# Editing a minibinder against a putative pre-16S rRNA nuclease

The target is a putative pre-16S rRNA nuclease from Bacteroidota, possibly just one domain of it.

Target sequence: MARYIAFDWGARRTGVAVTDSNAIIATPLETVDTTQLNQVVTALVKEETCAGLVVGVPGLMIGSTTNSTDGIYNFIRHLEKTFPELAIHKIDEGSSSSEAMSALISGGMKKRNRSKKGALDKVAAAIILQRFLDSNY

Starting minibinder: MEEIIKFLKDFIEYLESGDKDDPEELLEKFRKKIIKEFGDDKFNKPERTIATIINAIMTIYLQD

Predicted structure:
Amino acid sequence: MARYIAFDWGARRTGVAVTDSNAIIATPLETVDTTQLNQVVTALVKEETCAGLVVGVPGLMIGSTTNSTDGIYNFIRHLEKTFPELAIHKIDEGSSSSEAMSALISGGMKKRNRSKKGALDKVAAAIILQRFLDSNY
Amino acid sequence: MEEIIKFLKDFIEYLESGDKDDPEELLEKFRKKIIKEFGDDKFNKPERTIATIINAIMTIYLQD
Repeated sequence: MARYIAFDWGARRTGVAVTDSNAIIATPLETVDTTQLNQVVTALVKEETCAGLVVGVPGLMIGSTTNSTDGIYNFIRHLEKTFPELAIHKIDEGSSSSEAMSALISGGMKKRNRSKKGALDKVAAAIILQRFLDSNY
Repeated sequence: MEEIIKFLKDFIEYLESGDKDDPEELLEKFRKKIIKEFGDDKFNKPERTIATIINAIMTIYLQD
């Protein structure tokens, strides 16, 4: 039994989510300063058995790139180098269903929680992760 | 769906009274029940989506 770990990468902050050990449900875990991300990933992979890593990529289905897309692919290459035996999965972030789910979750959050730095980043990571689980079986 | 409804009822009671002993334990019980029922393939996609939304919202709420 192993969990998945997902990332909503940003240049400044990265949202992190994990599954249970049966890979059934995604839970927001934390938002980290991206300068500390590699240390956090290494700790998370060592802490519990990891089935794979999941990274959200804007515009994956249409192949578009932006400046933040470059940073995401650099992170993916780092993961591939650091964990050569782990599968690294890419999930398209640009879907309208992802936007609808994010809106539903943020609309259910208390006003003070929505204003907290990084709260939505880890929610986005959980949405990315749950989409992966729903697609991968 | 009964487990989702049961959790929502328990959570609403917590919000109304503010004195449920351990809301983190309530959320963990919810996760365990959802994991078991998803593993038995008893939930359709809308039910899985609802459970994910509830889990994410509650996780953020209790991290405060």

Every structure and binding outcome here is predicted, and none is measured.

Trial 1. Problem: What do the binder edits Leu8→Gln in helix 1 and Tyr61→Arg in helix 3 do? Solution: They are predicted to stabilize the complex. The starting design has no reliable binding mode, but now Arg61 hydrogen-bonds to the backbone of the target's Gly107. Gln8 makes no consistent contact, so arginine is the likelier contributor, though neither edit is tested alone. Both enter the baseline.

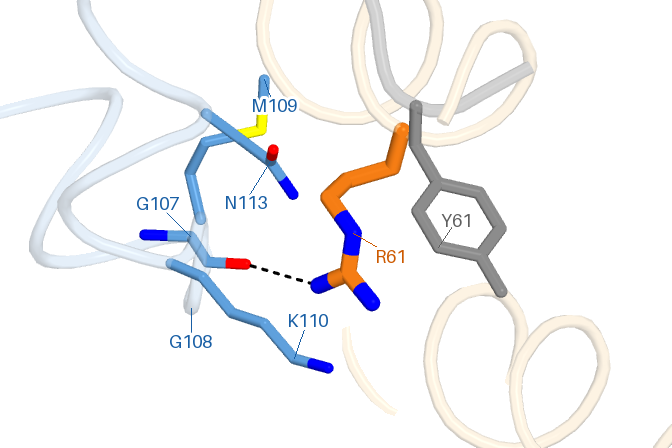
Tyr61→Arg near the target's Gly107 and Met109, with the old side chain gray, the new one orange and target residues blue. These views use one predicted model apiece and draw its polar contacts as dashes; a bond that most other predictions lack is treated as absent in the text.

Trial 2. Problem: How do Thr49→Met and Ile53→Lys in helix 3 fare with Asp64→Gln at the C-terminus? Solution: The prediction is a much more stable complex. Thr49 only grazes the target's Asp134, whereas Met49 lies against its Ile127, Gln130 and Arg131. Lys53 keeps isoleucine's contact with the target's Ala103, adds Ile127 and forms a salt bridge with Glu99. Position 64 trades a faint touch on the target's Asn113 for packing against Met109, which the binder's Arg61 now also reaches. Longer side chains plausibly fill out the interface, and all three edits are kept.

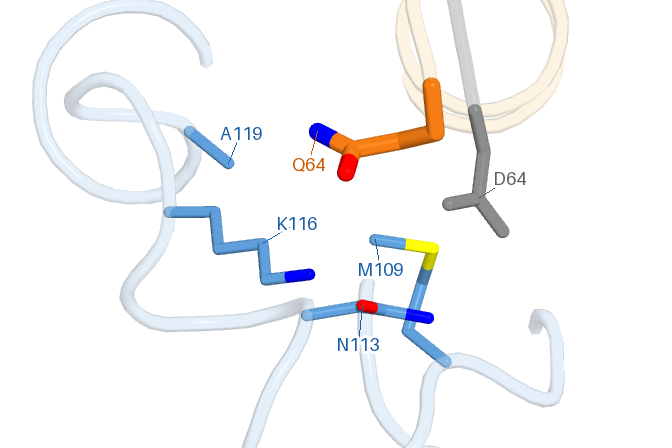
Asp64→Gln beside the target's Met109, Asn113 and Lys116.

Trial 3. Problem: What follows from Lys53→Pro and Ala56→Ser, both in helix 3? Solution: Together they are predicted to destabilize the complex sharply. Pro53 gives up the target's Glu99, Ala103 and Ile127 and merely brushes Leu104, while Ser56 keeps alanine's contacts with the target's Pro28 and Val123. The binder's Phe38 also loses the target's Ile24 and Ile25. Proline, which can neither form a salt bridge nor donate a helical hydrogen bond, is the stronger suspect. The baseline stays.

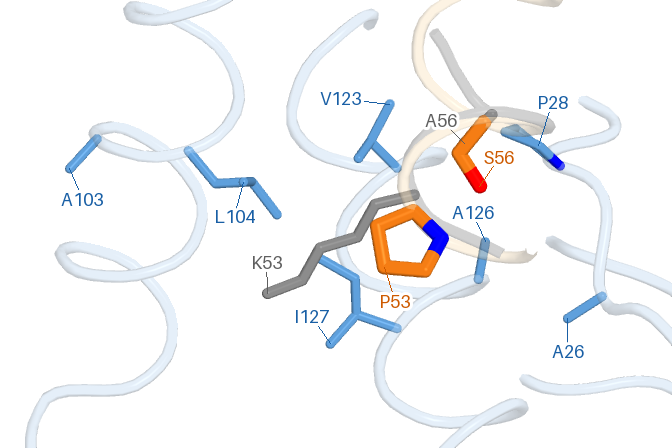
Ala56→Ser and Lys53→Pro with the target's Pro28, Ala103, Val123 and Ile127.

Trial 4. Problem: What about Gln8→Met in helix 1 with Ile35→Thr in helix 2? Solution: A large destabilization is predicted, and the binder no longer docks convincingly. In the baseline, Gln8 only skims the target's Gly107, but Ile35 rests against its Asp20, Ile24 and Ile25. Smaller, more polar threonine may cover those isoleucines poorly, although Met8 cannot be ruled out. Neither edit is kept.

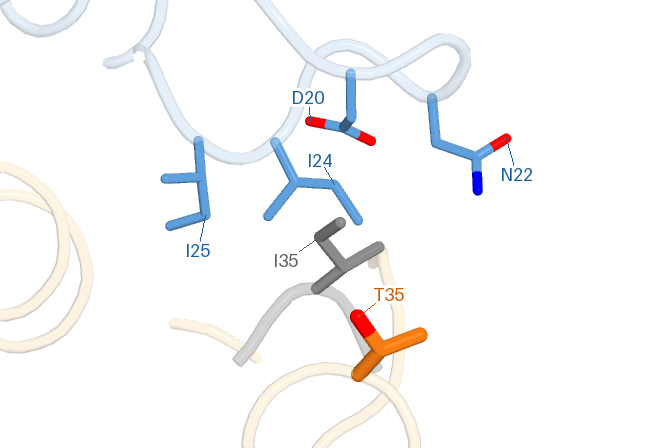
Ile35→Thr near the target's Asp20, Ile24 and Ile25.

Trial 5. Problem: How does the binder respond to Arg48→Lys and Arg61→Tyr in helix 3? Solution: The modelled complex is strongly destabilized, with no dependable pose. Arg48 lies against the target's Asp134 and Tyr137, hydrogen-bonding to the latter, while Arg61 bonds to the target's Gly107 backbone and meets Met109. Lysine keeps the charge but lacks arginine's broad hydrogen-bonding group, and tyrosine restores the starting residue. Either change could loosen the helix's hold, and both are dropped.

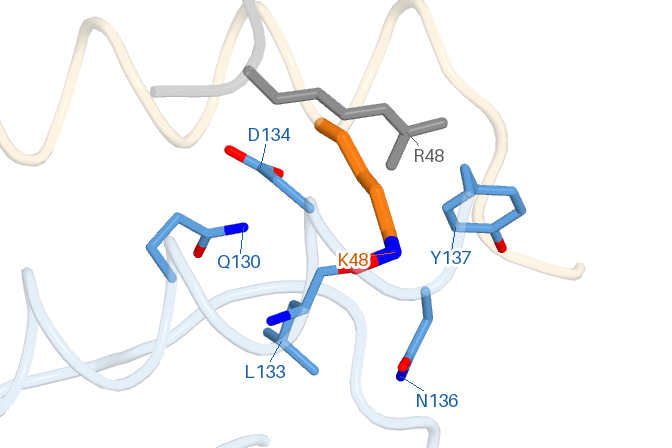
Arg48→Lys beside the target's Asp134 and Tyr137.

Trial 6. Problem: What comes of Pro23→Ala in helix 2 and Ile57→Val in helix 3? Solution: This pair is predicted to stabilize the complex. Val57 retains isoleucine's contacts with the target's Ala103 and Gly107 and adds Leu104, perhaps because a smaller side chain lets the helix settle closer. The binder's Asp41 and the backbone of its Phe43 gain hydrogen bonds to the target's Tyr137. Position 23 has no lasting target contact before or after, so contacts cannot explain any part it plays. Both edits join the baseline.

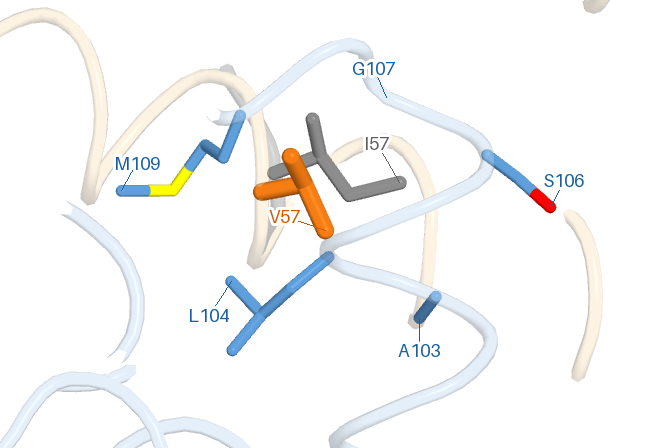
Ile57→Val facing the target's Ala103, Leu104 and Gly107.

Trial 7. Problem: What is the effect of Phe38→Asn in helix 2, Asp41→Leu in the following loop and Ala51→Asn in helix 3? Solution: They are predicted to destabilize the complex severely, leaving its arrangement uncertain. In the baseline, Phe38 covers the target's Ile24 and Ile25, Asp41 hydrogen-bonds to its Tyr137, and Ala51 just reaches its Ile25. The edits put polar groups by hydrophobic residues and remove a hydrogen-bonding side chain, a plausible mismatch. None is retained.

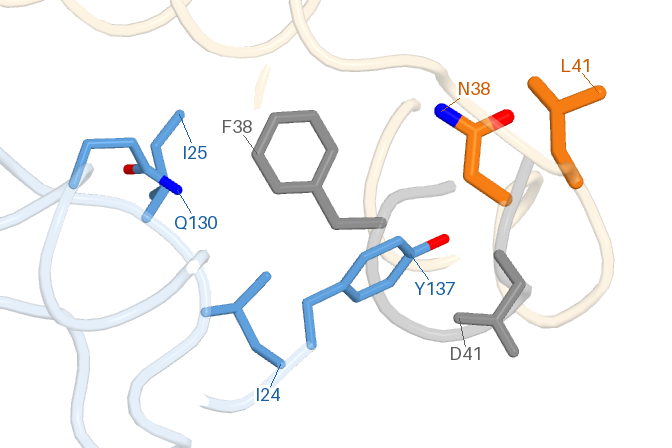
Phe38→Asn and Asp41→Leu laid onto the baseline's pose, near the target's Ile24, Ile25 and Tyr137.

Trial 8. Problem: What happens when Arg48→Lys is paired with Ile60→Phe in helix 3? Solution: Predicted stability falls steeply. Lys48 still meets the target's Asp134 but loses arginine's salt bridge to it and the contact with Tyr137. Phe60 keeps the target's Met109, Ala119 and Lys122 but loses Pro28 and Val123, suggesting that the ring fits less well than isoleucine. The binder's loop also lets go of the target's Tyr137. The baseline is unchanged.

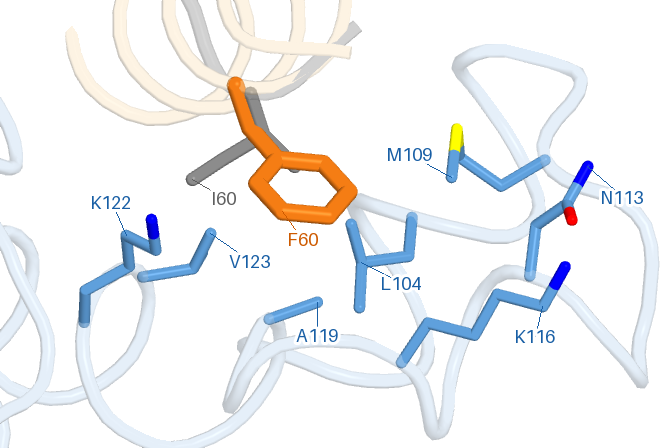
Ile60→Phe among the target's Met109, Ala119, Lys122 and Val123.

Trial 9. Problem: Where does Asp41→Phe in the loop lead, alongside Thr52→His and Arg61→Asn in helix 3? Solution: It leads to a far less stable complex in the prediction. Phe41 loses aspartate's hold on the target's Tyr137, as do the binder's Phe43 and Lys45. His52 touches the target's Ile25 and Gln130 but lacks threonine's hydrogen bond to Gln130. Asn61, probably too short to replace arginine's backbone bond, only grazes the target's Gly107 and Met109. All three are discarded.

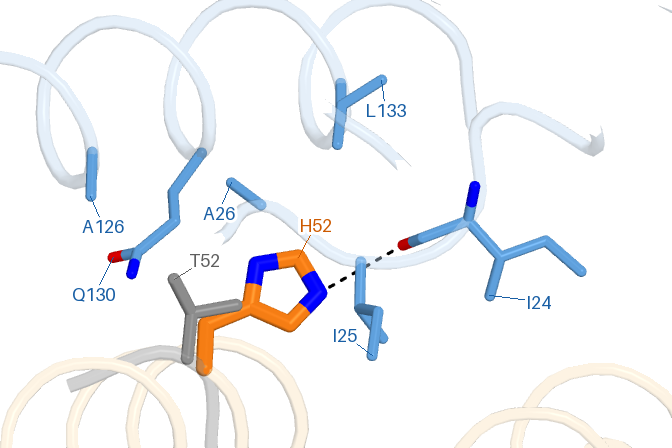
Thr52→His near the target's Ile25, Ala126 and Gln130.

Trial 10. Problem: What do Arg48→Asp and Ala51→Glu do in helix 3? Solution: They are predicted to destabilize the complex greatly, and no trustworthy pose emerges. Asp48 replaces a salt bridge to the target's Asp134 with a like charge, which probably repels it. Glu51 adds another negative charge where alanine lightly touches the target's hydrophobic Ile25. The baseline stands.

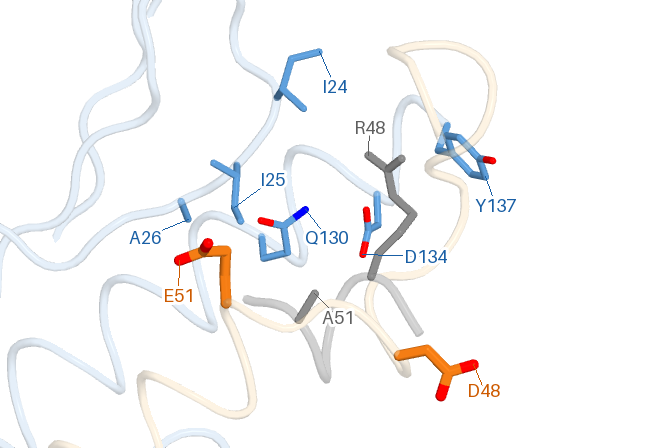
Arg48→Asp and Ala51→Glu overlaid on the baseline's pose, with the target's Ile25, Asp134 and Tyr137.

Trial 11. Problem: How do Met49→Tyr and Gln63→Tyr play out in helix 3? Solution: The computed result is a major destabilization, with no clear docking position. Flexible Met49 fits against the target's Ile127, Gln130 and Arg131, and Gln63 hydrogen-bonds to its Lys122 and Leu29 backbone. Rigid, bulky rings may be unable to reproduce either arrangement. Neither goes forward.

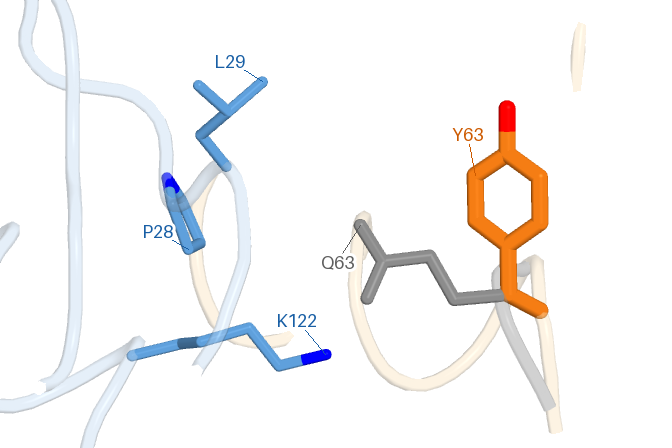
Gln63→Tyr placed on the baseline's pose, beside the target's Pro28, Leu29 and Lys122.

Trial 12. Problem: What results from Gln8→Met in helix 1 with Val57→Pro in helix 3? Solution: The complex is predicted to be heavily destabilized and loses its defined pose. Gln8 only brushes the target's Ser106 and Gly107, while Val57 sits against its Ala103, Leu104 and Gly107. Proline could distort the helix there, but Met8 also appears in trial 4's setback and may contribute. Both are set aside.

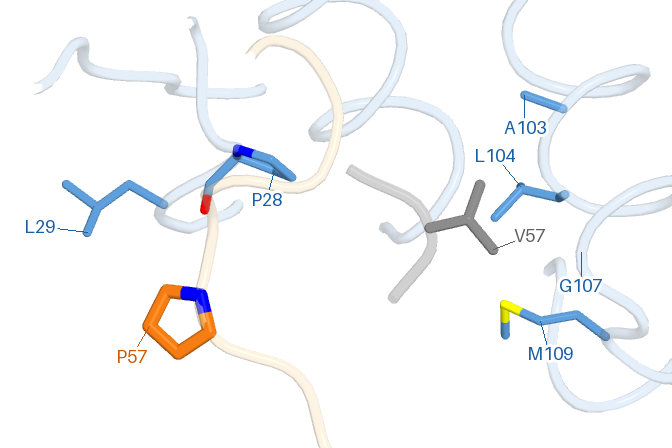
Val57→Pro superimposed on the baseline's pose, near the target's Ala103, Leu104 and Gly107.

Trial 13. Problem: What about Ile12→Ser in helix 1 and Thr52→Phe in helix 3? Solution: These are predicted to destabilize the complex. Ser12 loses isoleucine's contact with the target's Gly107. Phe52 spreads across the target's Ile25, Ala26, Ala126, Ile127 and Gln130 but cannot make threonine's hydrogen bond to Gln130. The binder's Phe38 and Asp41 lose the target's Ile24 and Tyr137, respectively. The extra packing apparently fails to offset these losses, and the baseline remains.

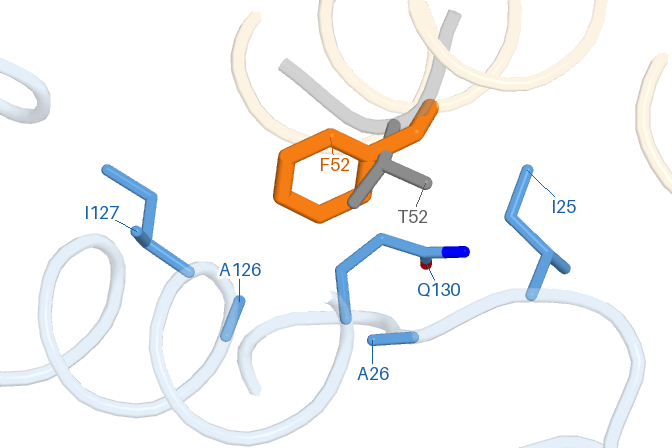
Thr52→Phe among the target's Ile25, Ala26, Ala126, Ile127 and Gln130.

Trial 14. Problem: How does Ile34→Met in helix 2 combine with Ala56→Asp in helix 3? Solution: A large loss of stability is predicted, and the binder's placement becomes unreliable. Ile34 leans on the target's Ile25, and Ala56 tucks against its Pro28 and Val123. Methionine is still hydrophobic, so forcing a charged aspartate against nonpolar residues seems the likelier cause. Neither edit is adopted.

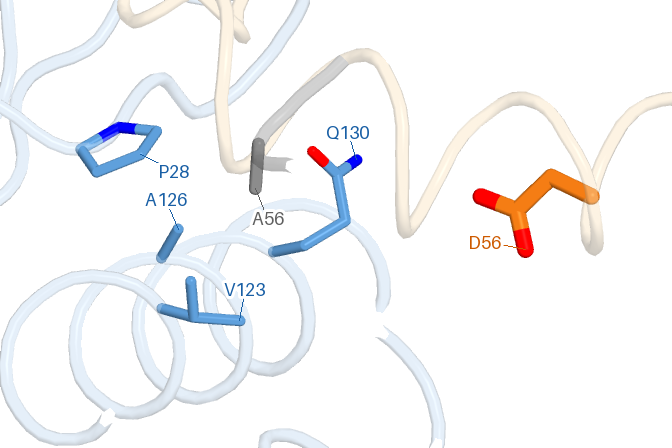
Ala56→Asp laid onto the baseline's pose, by the target's Pro28 and Val123.

Trial 15. Problem: What do Phe38→Leu in helix 2 and Phe43→Thr in the following loop change? Solution: Predicted stability is essentially unchanged. Leu38 only skims the target's Ile24, where phenylalanine covers Ile24 and Ile25, and binder positions 41, 43 and 45 lose the target's Tyr137. In exchange, the binder's Lys42 hydrogen-bonds to the target's Leu133 backbone, while Val57 and Gln64 reach the target's Met109 and Lys116, respectively. These gains may balance the losses, suggesting that the Tyr137 contacts are replaceable. The baseline is retained.

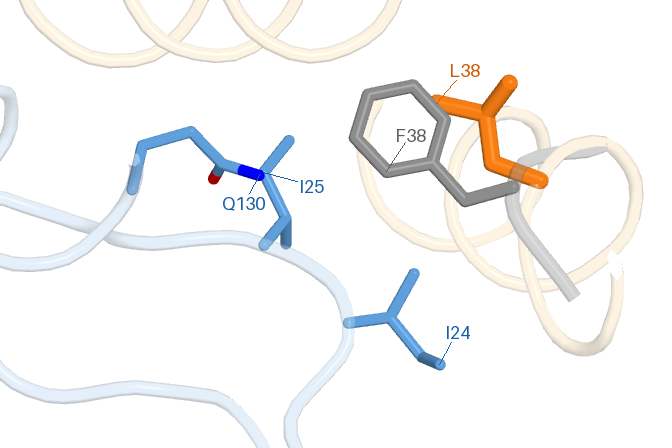
Phe38→Leu next to the target's Ile24 and Ile25.

Trial 16. Problem: How does helix 3 take Arg48→Ile, Lys53→Gly and Val57→Glu? Solution: The trio is predicted to destabilize the complex substantially. Ile48 and Gly53 lose the salt bridges to the target's Asp134 and Glu99 and make only glancing contacts. Glu57 keeps the target's Leu104 and Gly107 but loses Ala103. Swapping positive charges for a negative one probably suits this surface poorly, and glycine may weaken the helix. None is kept.

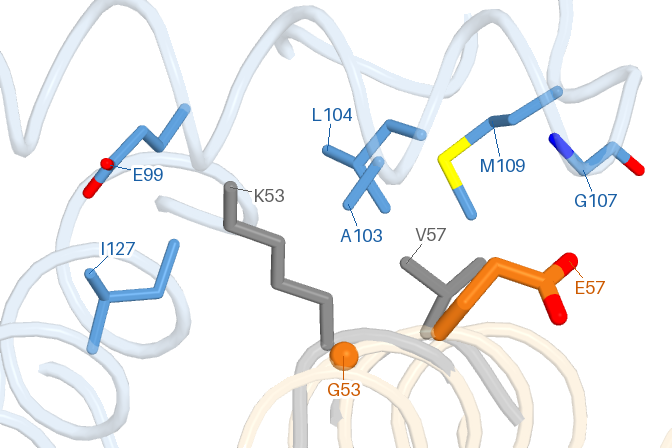
Val57→Glu and Lys53→Gly with the target's Glu99, Ala103, Leu104 and Gly107.

Trial 17. Problem: What follows from Ile12→Asn in helix 1 and Arg31→Tyr in helix 2? Solution: The edits are predicted to stabilize the complex. Where isoleucine simply rests against the target's Gly107, Asn12 hydrogen-bonds to its backbone. Arg31 only brushes the target's Thr27, whereas Tyr31 lies against Ile25. An amide for exposed backbone and a ring for a hydrophobic patch may outweigh what is lost: the binder's Asn55 bond to the target's Ala26 backbone, and Arg61's contact with the target's Met109. Both edits enter the baseline.

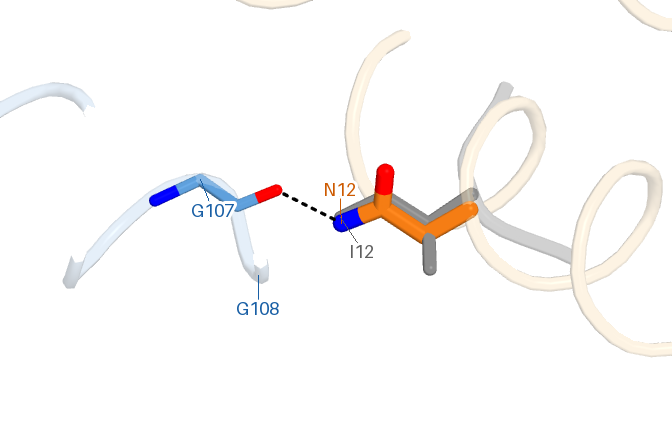
Ile12→Asn beside the target's Gly107 and Gly108.

Trial 18. Problem: What comes of Ile35→Glu in helix 2 with Lys45→Arg and Arg48→Asp in helix 3? Solution: The prediction shows a strongly destabilized complex with no settled pose. Glu35 puts a negative charge where isoleucine meets the target's Asp20, Ile24 and Ile25, and Asp48 again risks repelling the target's Asp134. Arg45 is a milder change, replacing a lysine that bonds to the target's Asp134 backbone and touches Tyr137, but its own effect is unknown. The baseline holds.

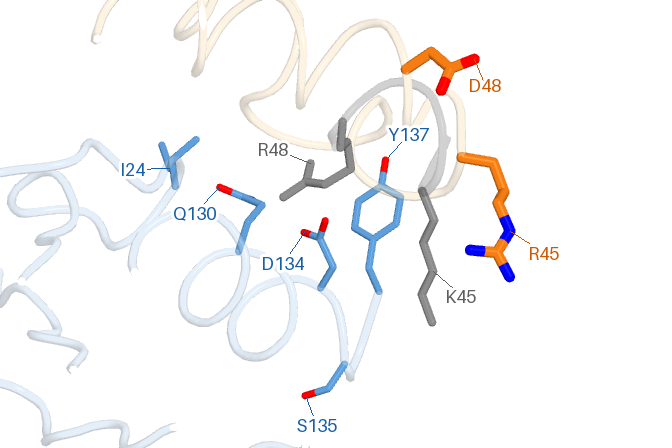
Lys45→Arg and Arg48→Asp overlaid on the baseline's pose, near the target's Asp134 and Tyr137.

The best design overall comes from trial 17 and carries the edits of trials 1, 2, 6 and 17. It is predicted to form a far more stable complex than the starting design, with a confidently modelled interface.

Final minibinder: MEEIIKFQKDFNEYLESGDKDDAEELLEKFYKKIIKEFGDDKFNKPERMIATKINAVMTIRLQQ

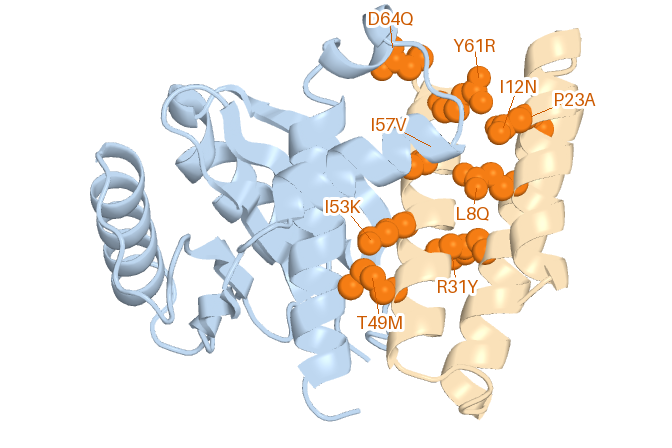
The whole final complex, with the target pale blue, the binder pale orange and side chains that differ from the start as orange spheres.

What does this target want from a binder? Every trial combines edits, so single-position preferences are inferences, but the predictions favor an interface carried mainly by helix 3. They favor positive side chains opposite the target's acids, with Arg48 facing Asp134 and Lys53 facing Glu99. Between and beyond these, they favor fitted nonpolar side chains: flexible Met49 against the target's Ile127, small Ala56 against its Pro28 and Val123, Val57 against its Ala103 and Leu104, and Ile60 against its Pro28 and Met109.

The favored polar contacts run from the binder's Asn12 and Arg61 to the target's Gly107 backbone, and from its Lys45, Thr52, Asn55 and Gln63 to the target's Asp134 backbone, Gln130, Thr27 and Lys122, respectively. On helix 2, Tyr31, Ile34, Ile35 and Phe38 supply hydrophobic cover for the target's Ile24 and Ile25 patch, though Leu38 appears tolerable.

The predictions disfavor variants with proline or glycine in the binding face of helix 3, acidic residues at binder positions 35, 48, 51, 56 or 57, aromatic rings at 49, 52, 60 or 63, or any tested replacement of Arg48 or Arg61.